Client: What are we working with?

Consultant: The target is the bacterial small ribosomal subunit protein uS11, and the binder is a 68-residue minibinder built from three helices.
Target sequence: MVTTEKTTPTKKKKSKFQPRLLKGRGQAHIKSTYNNTIVSISDMNGNVICWSTSGRCGFKSAKKSTPYAAGVVVKTIAPQAKEAGIKEVDVLVRGIGPAREAAMRALAANGIQIVSIKDVTPVPHNGCRPKKPRRV
Starting binder: PSYEEEEGNDYIDVLEMELEFIPVEGGLERFLKIIKRFQKYFKKFTKKQLDRVKELINEAIEKAKRLQ

Modelled complex:
């Protein structure tokens, strides 16, 4: 009798992720606009682990920017982040919209603790309109 | 707009977000990683989408030069 004729490839070990000893800390980038909600989770080195948008979650039009859609986006990516060993995140948020608070609450609800929140939204100064100063 | 165009717009939105969050230190390395991850999608983009991507990349390059 062969000892293990079915040692399915054991590549399921942690090697698909690099749970570095950053105490499970990563970064969450949240961008909220009136048309979309975008969330990504990366490690502290900037390697994006996972990302999603409300559009990828199947939301359309005005529903893309709802707090509910933001919750679904986070719920979609949170398992992948936790599998990679992310337990807490520094949140970098940009944009103005009702969904950004919902995305942050959803991170906590999905077991990812928020360590800090930094709003990096640029202050518009007439020049933030979609205007092409020149073409290449 | 087709489903492929909507998917492309979502990728461009993610690209824009990641470029906006490039840190001051090590920004070039992160910029290159971001571009490399997204370049496989560029072949599916429309001309308008490619123009938008070029604009975002140029803005990020100018930001990186200004910091270093």

Client: Where does the binder sit, and how firm is the evidence?

Consultant: It covers a patch of strands and loops running from the target's Gln27 to Thr53, plus Gly55, Arg56, Leu92 to Arg94, Lys118 and Val120. The patch mixes basic residues (Lys31, Arg56, Arg94) with greasy ones (Ile38, Val48, Trp51). Helix 1 of the binder makes most of the contacts and helix 2 adds a few. Every structure and every verdict on binding here is computed; none has been measured. The starting design is the first baseline.

Client: Take E4Y/Y11R/P23G first, three mutations in helix 1. How does that candidate do?

Consultant: It is level with the baseline by the score, so the baseline stays. Binder Tyr11 lies against the target's Trp51, and Arg11 still does, though it brings a positive charge close to the target's Arg56. Positions 4 and 23 have no steady target contact before or after. Binder Glu25 gains a hydrogen bond to the target's Gln27.

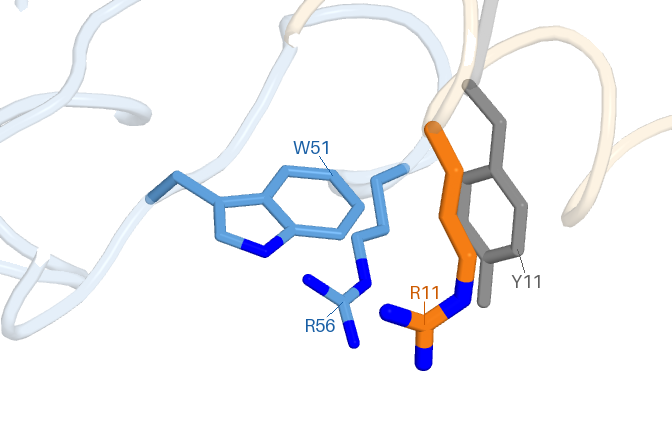
Y11R, with the old side chain gray, the new one orange, and the target's Trp51 and Arg56 blue. Each close-up shows one of several predicted models, with close polar atoms joined by dashes; the discussion ignores those that don't recur across predictions.

Client: Next is D51V, a single mutation in helix 3.

Consultant: Neither superior nor inferior by the score; the baseline is unchanged. Neither Asp51 nor Val51 holds a steady contact with the target, which probably explains why swapping a charge for a greasy side chain matters so little.

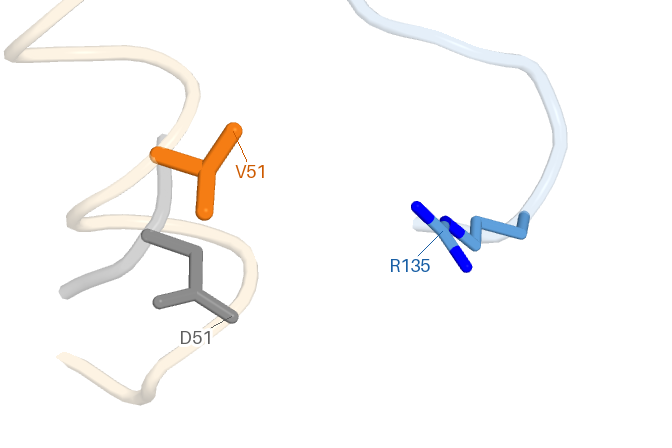
D51V, with the target's Arg135 drawn.

Client: What about E18Q, in the middle of helix 1?

Consultant: By the score it matches the baseline, which we keep. Glu18 hydrogen-bonds to the target's His29 and Ser40. Gln18, similar in size but uncharged, loses both bonds and only grazes Ser40, Val48 and Trp51. Elsewhere, binder Asp10 picks up a salt bridge with the target's Lys64, which may offset the loss.

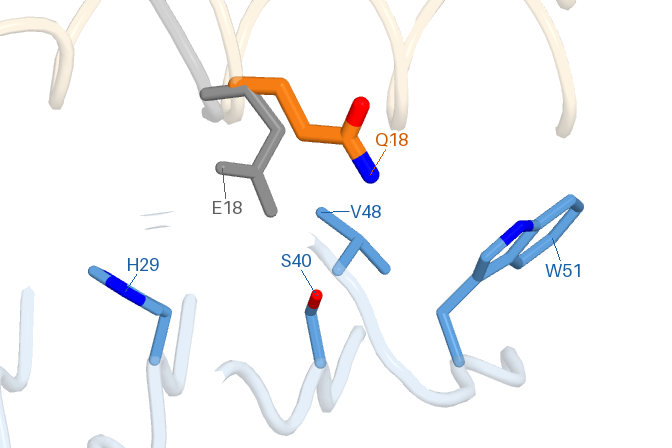
E18Q, beside the target's His29, Ser40, Val48 and Trp51.

Client: And M17Q, one position earlier?

Consultant: Again level by the score, and not carried forward. Met17 packs against the target's His29, Lys31, Ile38 and Ser40. Gln17 trades much of that for polar contacts: it hydrogen-bonds to the backbone of His29 and to Ser40, while still touching His29. Binder Glu18 loses its own bonds to those two residues and rests on Val48 instead. The gains and losses plausibly cancel.

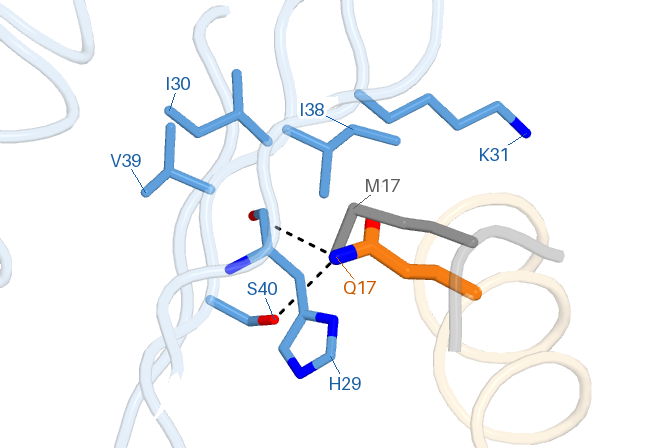
M17Q, among target residues including His29, Lys31, Ile38 and Ser40.

Client: D10H puts a histidine near the start of helix 1. What is the result?

Consultant: This candidate is superior by the score and becomes the new baseline. Asp10 hydrogen-bonds to the target's Asn36 and Thr53. His10 gives those up and packs on Trp51, Gly55 and Arg56, where an aromatic ring likely suits the tryptophan. Binder Glu7 also gains a salt bridge with Arg56, and Glu18 now touches Val48.

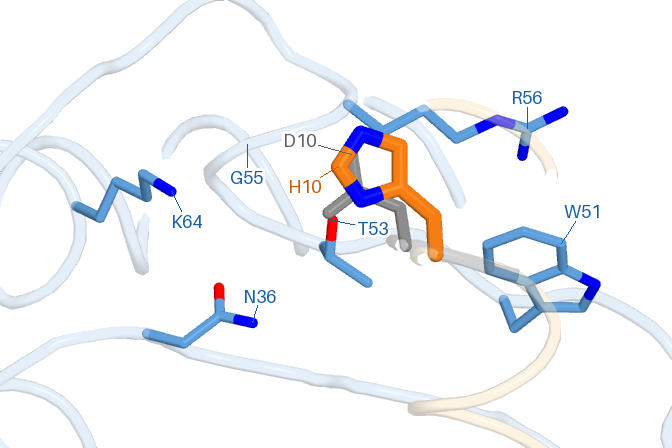
D10H, with the target's Asn36, Trp51, Thr53, Gly55 and Arg56 among those drawn.

Client: With His10 in place, how does D13F fare, also in helix 1?

Consultant: Far inferior by the score, so the baseline holds. Asp13 hydrogen-bonds to the target's Asn36 and lies against Ile38. With Phe13, the prediction no longer settles on a credible docked arrangement. A bulky, nonpolar ring probably cannot replace a small acid beside the asparagine.

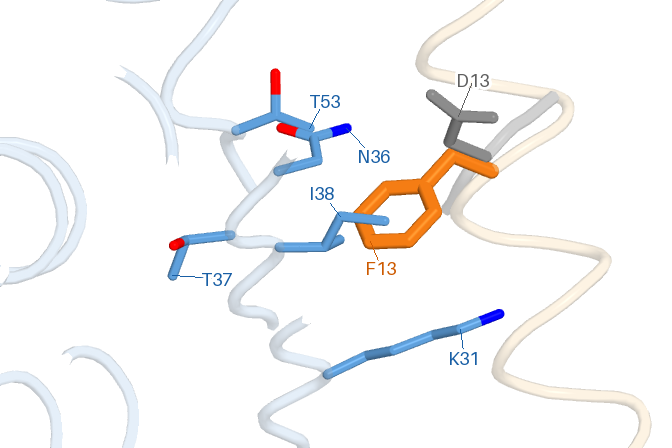
D13F laid onto the earlier design's pose, with target residues including Asn36 and Ile38.

Client: Position 18 again, now as E18R?

Consultant: The score makes it far inferior, and the baseline stays. Glu18 bonds to the target's His29 and Ser40 and touches Val48; with Arg18 the model finds no docking it can trust. Reversing the charge is a likely cause, since the target's Lys31 and Arg94 make this neighborhood basic.

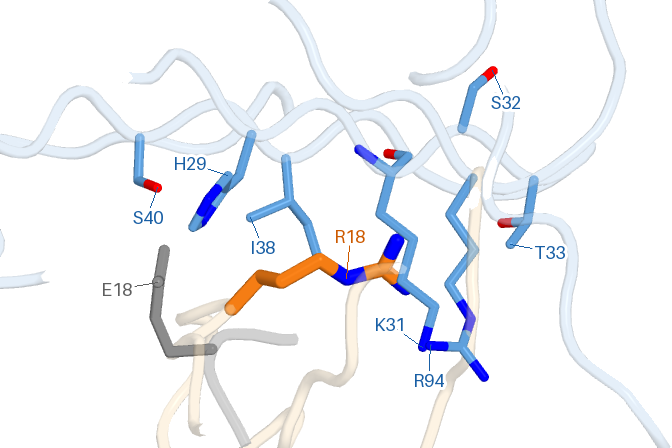
E18R laid onto the earlier design's pose, near the target's His29, Lys31, Ser40 and Arg94.

Client: Then V14F, a larger side chain in helix 1.

Consultant: It is superior by the score, and Phe14 joins His10 in the baseline. Val14 reaches only the target's Trp51, while Phe14 covers Ser40, Val48 and Trp51, presumably because it is larger and aromatic. Around it, binder Arg30 gains hydrogen bonds to His29 and Ser42, and Ile34 meets Val48. In exchange, Met17 loses His29, and Glu18 and Arg37 lose Val48.

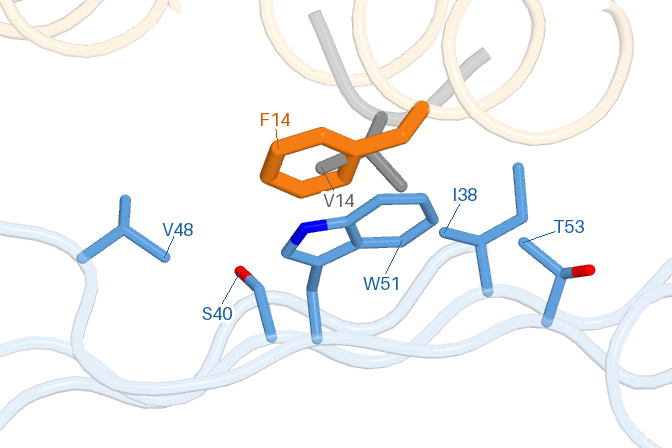
V14F, with the target's Ser40, Val48 and Trp51 among those drawn.

Client: Now E18N/E20D/F38A, two mutations in helix 1 and one in helix 2.

Consultant: By the score the candidate draws level, and nothing is carried forward. Glu18 loses its bonds to the target's His29 and Ser40, as Asn18 has no steady contact. Asp20 keeps Glu20's salt bridge with Lys31 but not the one with Arg94, though its backbone still bonds to Arg94. Ala38 drops Phe38's packing on Trp51. Small gains by binder Met17 on His29 and Phe21 on Val93 may compensate, but the mutations cannot be judged separately.

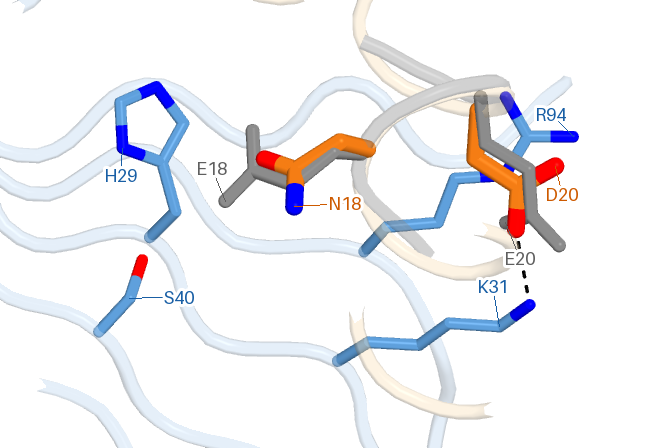
E20D and E18N, with the target's His29, Lys31, Ser40 and Arg94.

Client: What does L50K do, over in helix 3?

Consultant: Nothing the score can separate from the baseline, which remains. Neither Leu50 nor Lys50 has a steady target contact. Binder Met17 regains its packing on the target's His29, with no visible benefit.

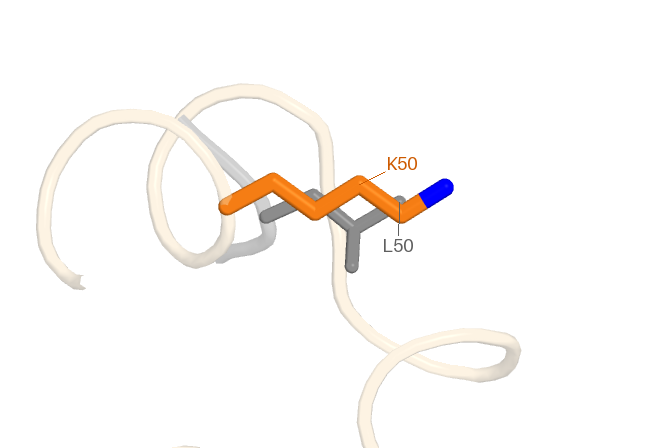
L50K, where no target residue is close enough to be drawn.

Client: Back to position 14 with F14P?

Consultant: It is far inferior by the score; Phe14 stays. That ring rests on the target's Ser40, Val48 and Trp51, and with Pro14 the predicted docking falls apart. Proline fits poorly inside a helix, so helix 1 itself may be disturbed.

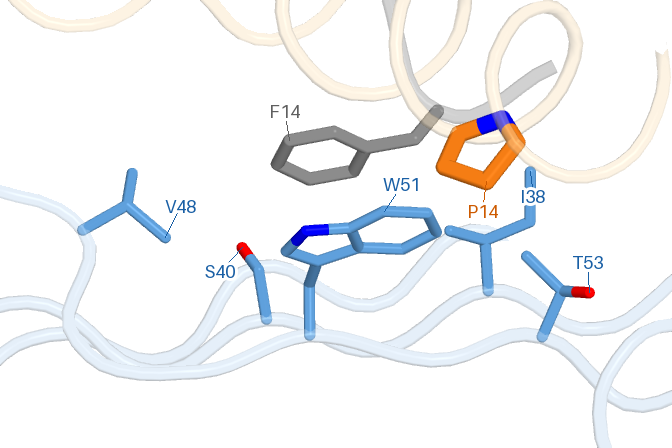
F14P laid onto the earlier design's pose, by the target's Ser40, Val48 and Trp51.

Client: E6R/F38A/A64L touches all three helices. Where does it land?

Consultant: Far superior by the score, and all three mutations enter the baseline. The direct contacts do not explain it. Glu6 only brushes the target's Lys60 and Arg6 has no steady contact; Ala38 gives up Phe38's packing on Trp51; position 64 touches nothing before or after. Elsewhere, binder Met17 gains His29, Phe21 gains Val93 and Arg37 gains Val48, while Glu20 loses its packing on Lys31 and its backbone bond to Arg94, and Arg30 loses its bond to His29. No single mutation can take the credit, and F38A was also part of a candidate that came out level.

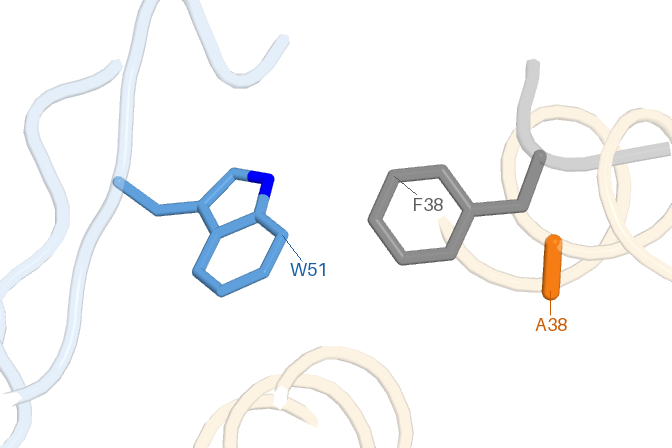
F38A, with the target's Trp51.

Client: How about E18D, which keeps the acid but shortens it?

Consultant: This one is far inferior by the score, so Glu18 remains. It bonds to the target's His29 and Ser40 and packs on His29; Asp18 has no steady contact, probably because it is too short. That cannot be the whole story, because E18Q also lost those bonds, in an earlier baseline, and stayed level. Here binder Asp13 gains packing on Ile38 and Arg30 a bond to His29, without rescuing the score.

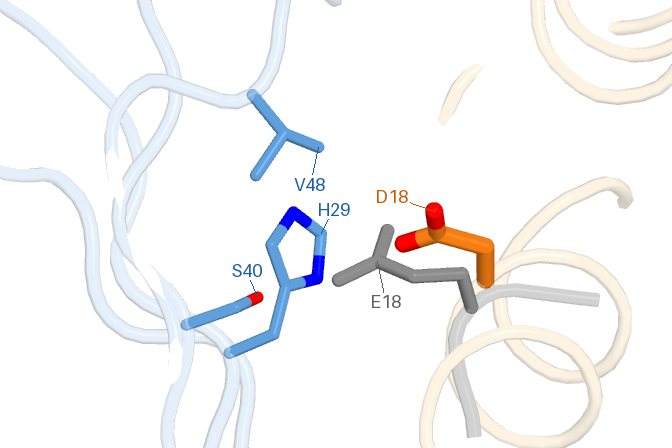
E18D, with the target's His29, Ser40 and Val48.

Client: I22L/F42Y/E59K, one mutation per helix?

Consultant: The score calls it even, and the baseline is kept. None of the three positions has a steady target contact in either version, so there is little at the interface to change.

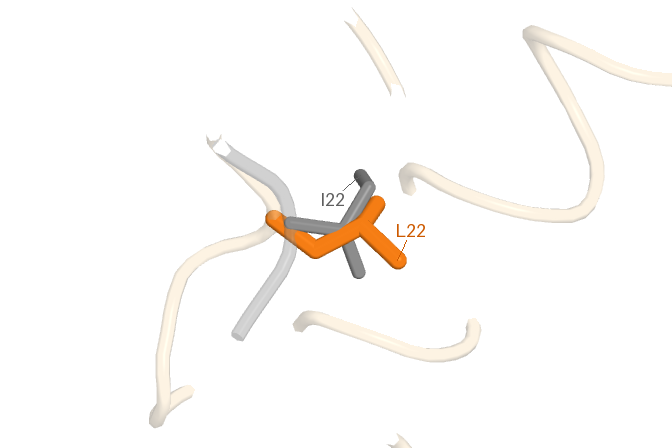
I22L, where no target residue is close enough to be drawn.

Client: And E7L, near the start of helix 1?

Consultant: Inferior by the score, and not adopted. Glu7 forms a salt bridge with the target's Arg56. Leu7 still packs on that arginine but has no charge to pair with it, which likely accounts for the drop.

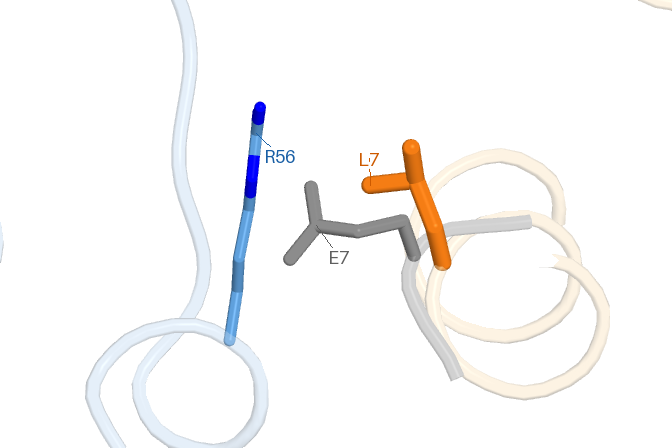
E7L, facing the target's Arg56.

Client: Does position 14 accept a serine, F14S?

Consultant: Not in these predictions: it is far inferior by the score, and the baseline keeps Phe14. The ring's packing on the target's Ser40, Val48 and Trp51 goes, and no dependable docked model replaces it. Serine is small and polar, a poor match for the valine and tryptophan.

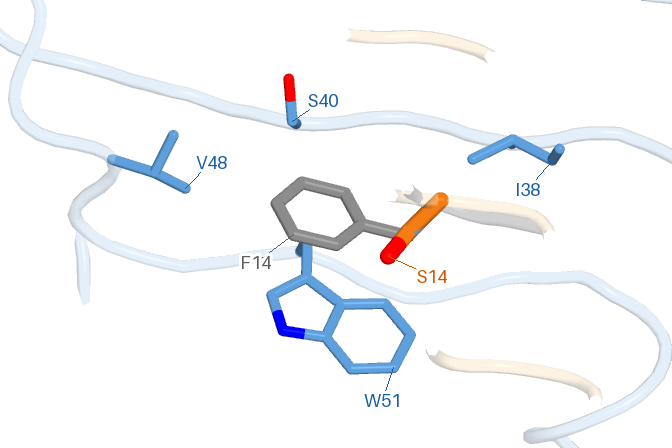
F14S laid onto the earlier design's pose, with the target's Ile38, Ser40, Val48 and Trp51.

Client: Y11W/V24S/R30K next, spread over helices 1 and 2.

Consultant: By the score, far inferior; the baseline stands. Trp11 packs on the target's Trp51 just as Tyr11 does. Ser24 loses Val24's contact with Val120. Lys30 keeps Arg30's packing on Gly46 but not its hydrogen bond to Gln27. Binder Arg37 swaps its packing on Val48 for a bond to the backbone of Ile49, while Glu20 gains Lys31 and Ile34 gains Val48. The losses at 24 and 30 are suspects, but nothing separates them.

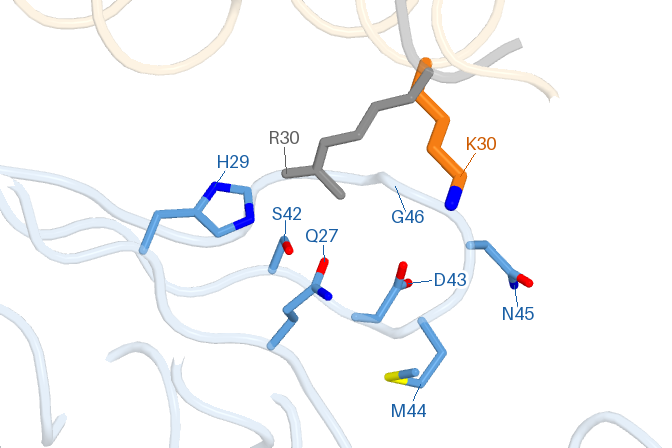
R30K, with the target's Gln27 and Gly46 among those drawn.

Client: What happens with E20M/V24F/R37A?

Consultant: The candidate is far inferior by the score, leaving the baseline as it was. The binder also docks differently. Glu20 gives up salt bridges with the target's Lys31 and Arg94, and Met20 packs on His29, Lys31, Ile38 and Arg94 instead. Phe24 leaves Val120 for Gln27, His29, Asn45 and Gly46. Ala37 loses Arg37's contacts with Val48, including a bond to its backbone. So more greasy contact does not help here; lost charge pairing may be part of the reason, though the mutations came together.

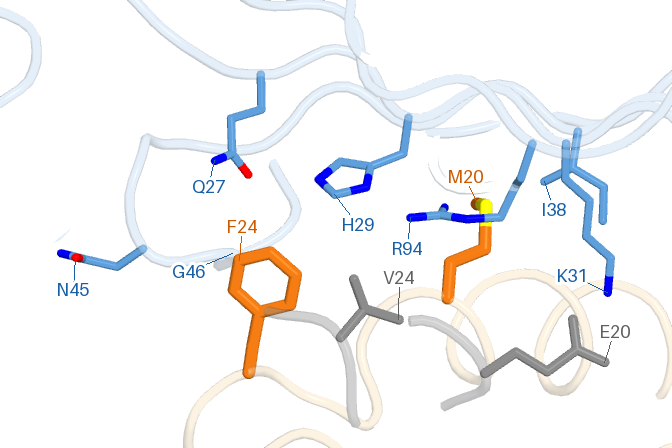
E20M and V24F, with target residues including His29, Lys31, Asn45 and Arg94.

Client: And Y11K/M17K/E25M, two lysines in helix 1 and a methionine in the loop after it?

Consultant: Far inferior by the score, and the baseline does not move. Tyr11 packs on the target's Trp51; Met17 on His29, Ile30, Lys31 and Ile38; Glu25 bonds to Gln27 and His29 and touches Leu92. With all three replaced, the model cannot place the binder convincingly. Adding two positive charges and removing a negative one probably suits this basic surface badly, but the shares are unknown.

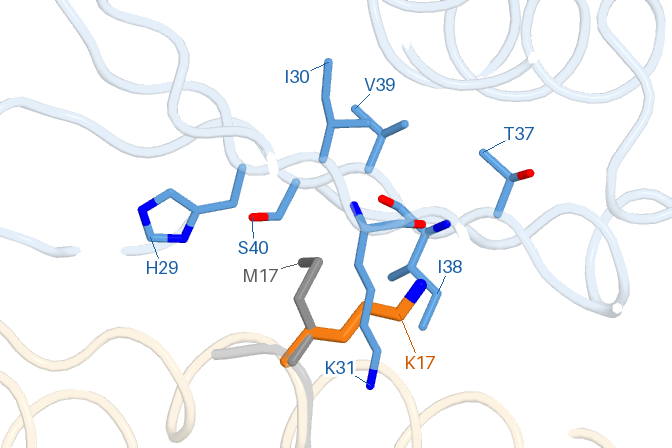
M17K laid onto the earlier design's pose, with the target's His29, Lys31 and Ile38 among those drawn.

Client: Which design stands as the best overall?

Consultant: The one carrying D10H, V14F and E6R/F38A/A64L, which is far superior to the starting design by the score.
Final binder: PSYEEREGNHYIDFLEMELEFIPVEGGLERFLKIIKRAQKYFKKFTKKQLDRVKELINEAIEKLKRLQ

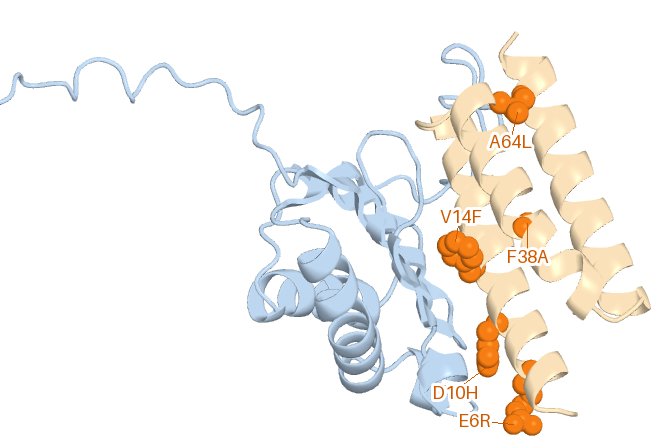
The whole final complex, target pale blue and binder pale orange, with the side chains that differ from the start as orange spheres.

Client: So what does this target want from a binder?

Consultant: The predictions favor a helix 1 that is greasy and aromatic in the middle, with acids around it. Position 14 wants a large aromatic: Phe beats Val over the target's Val48 and Trp51, while Pro and Ser fail badly. Position 10 favors His over Asp, beside Trp51 and Arg56.

The acids answer the target's polar and basic residues. Glu7 pairs with Arg56, and Leu is inferior there. Asp13 bonds to Asn36, and Phe is not tolerated. Glu18 is the safest choice facing His29 and Ser40: Arg and Asp are far inferior, although Gln held level in the starting design and Asn did so within a combination. Glu20 pairs with Lys31 and Arg94; Asp was tolerated in one combination, and Met appeared in a failing one.

Met17 suits the greasy stretch near Ile38, and Gln is an even trade. Tyr11, Val24, Glu25, Arg30 and Arg37 all make contacts worth keeping, but they were changed only in combinations, so their individual weight is uncertain. Phe21 packs broadly, from His29 to Val120, and was never varied.

What to avoid is extra positive charge facing the basic patch, proline within helix 1, and trading acids for grease. Changes away from the interface often do nothing, yet E6R/F38A/A64L shows a large predicted gain that the contacts leave unexplained.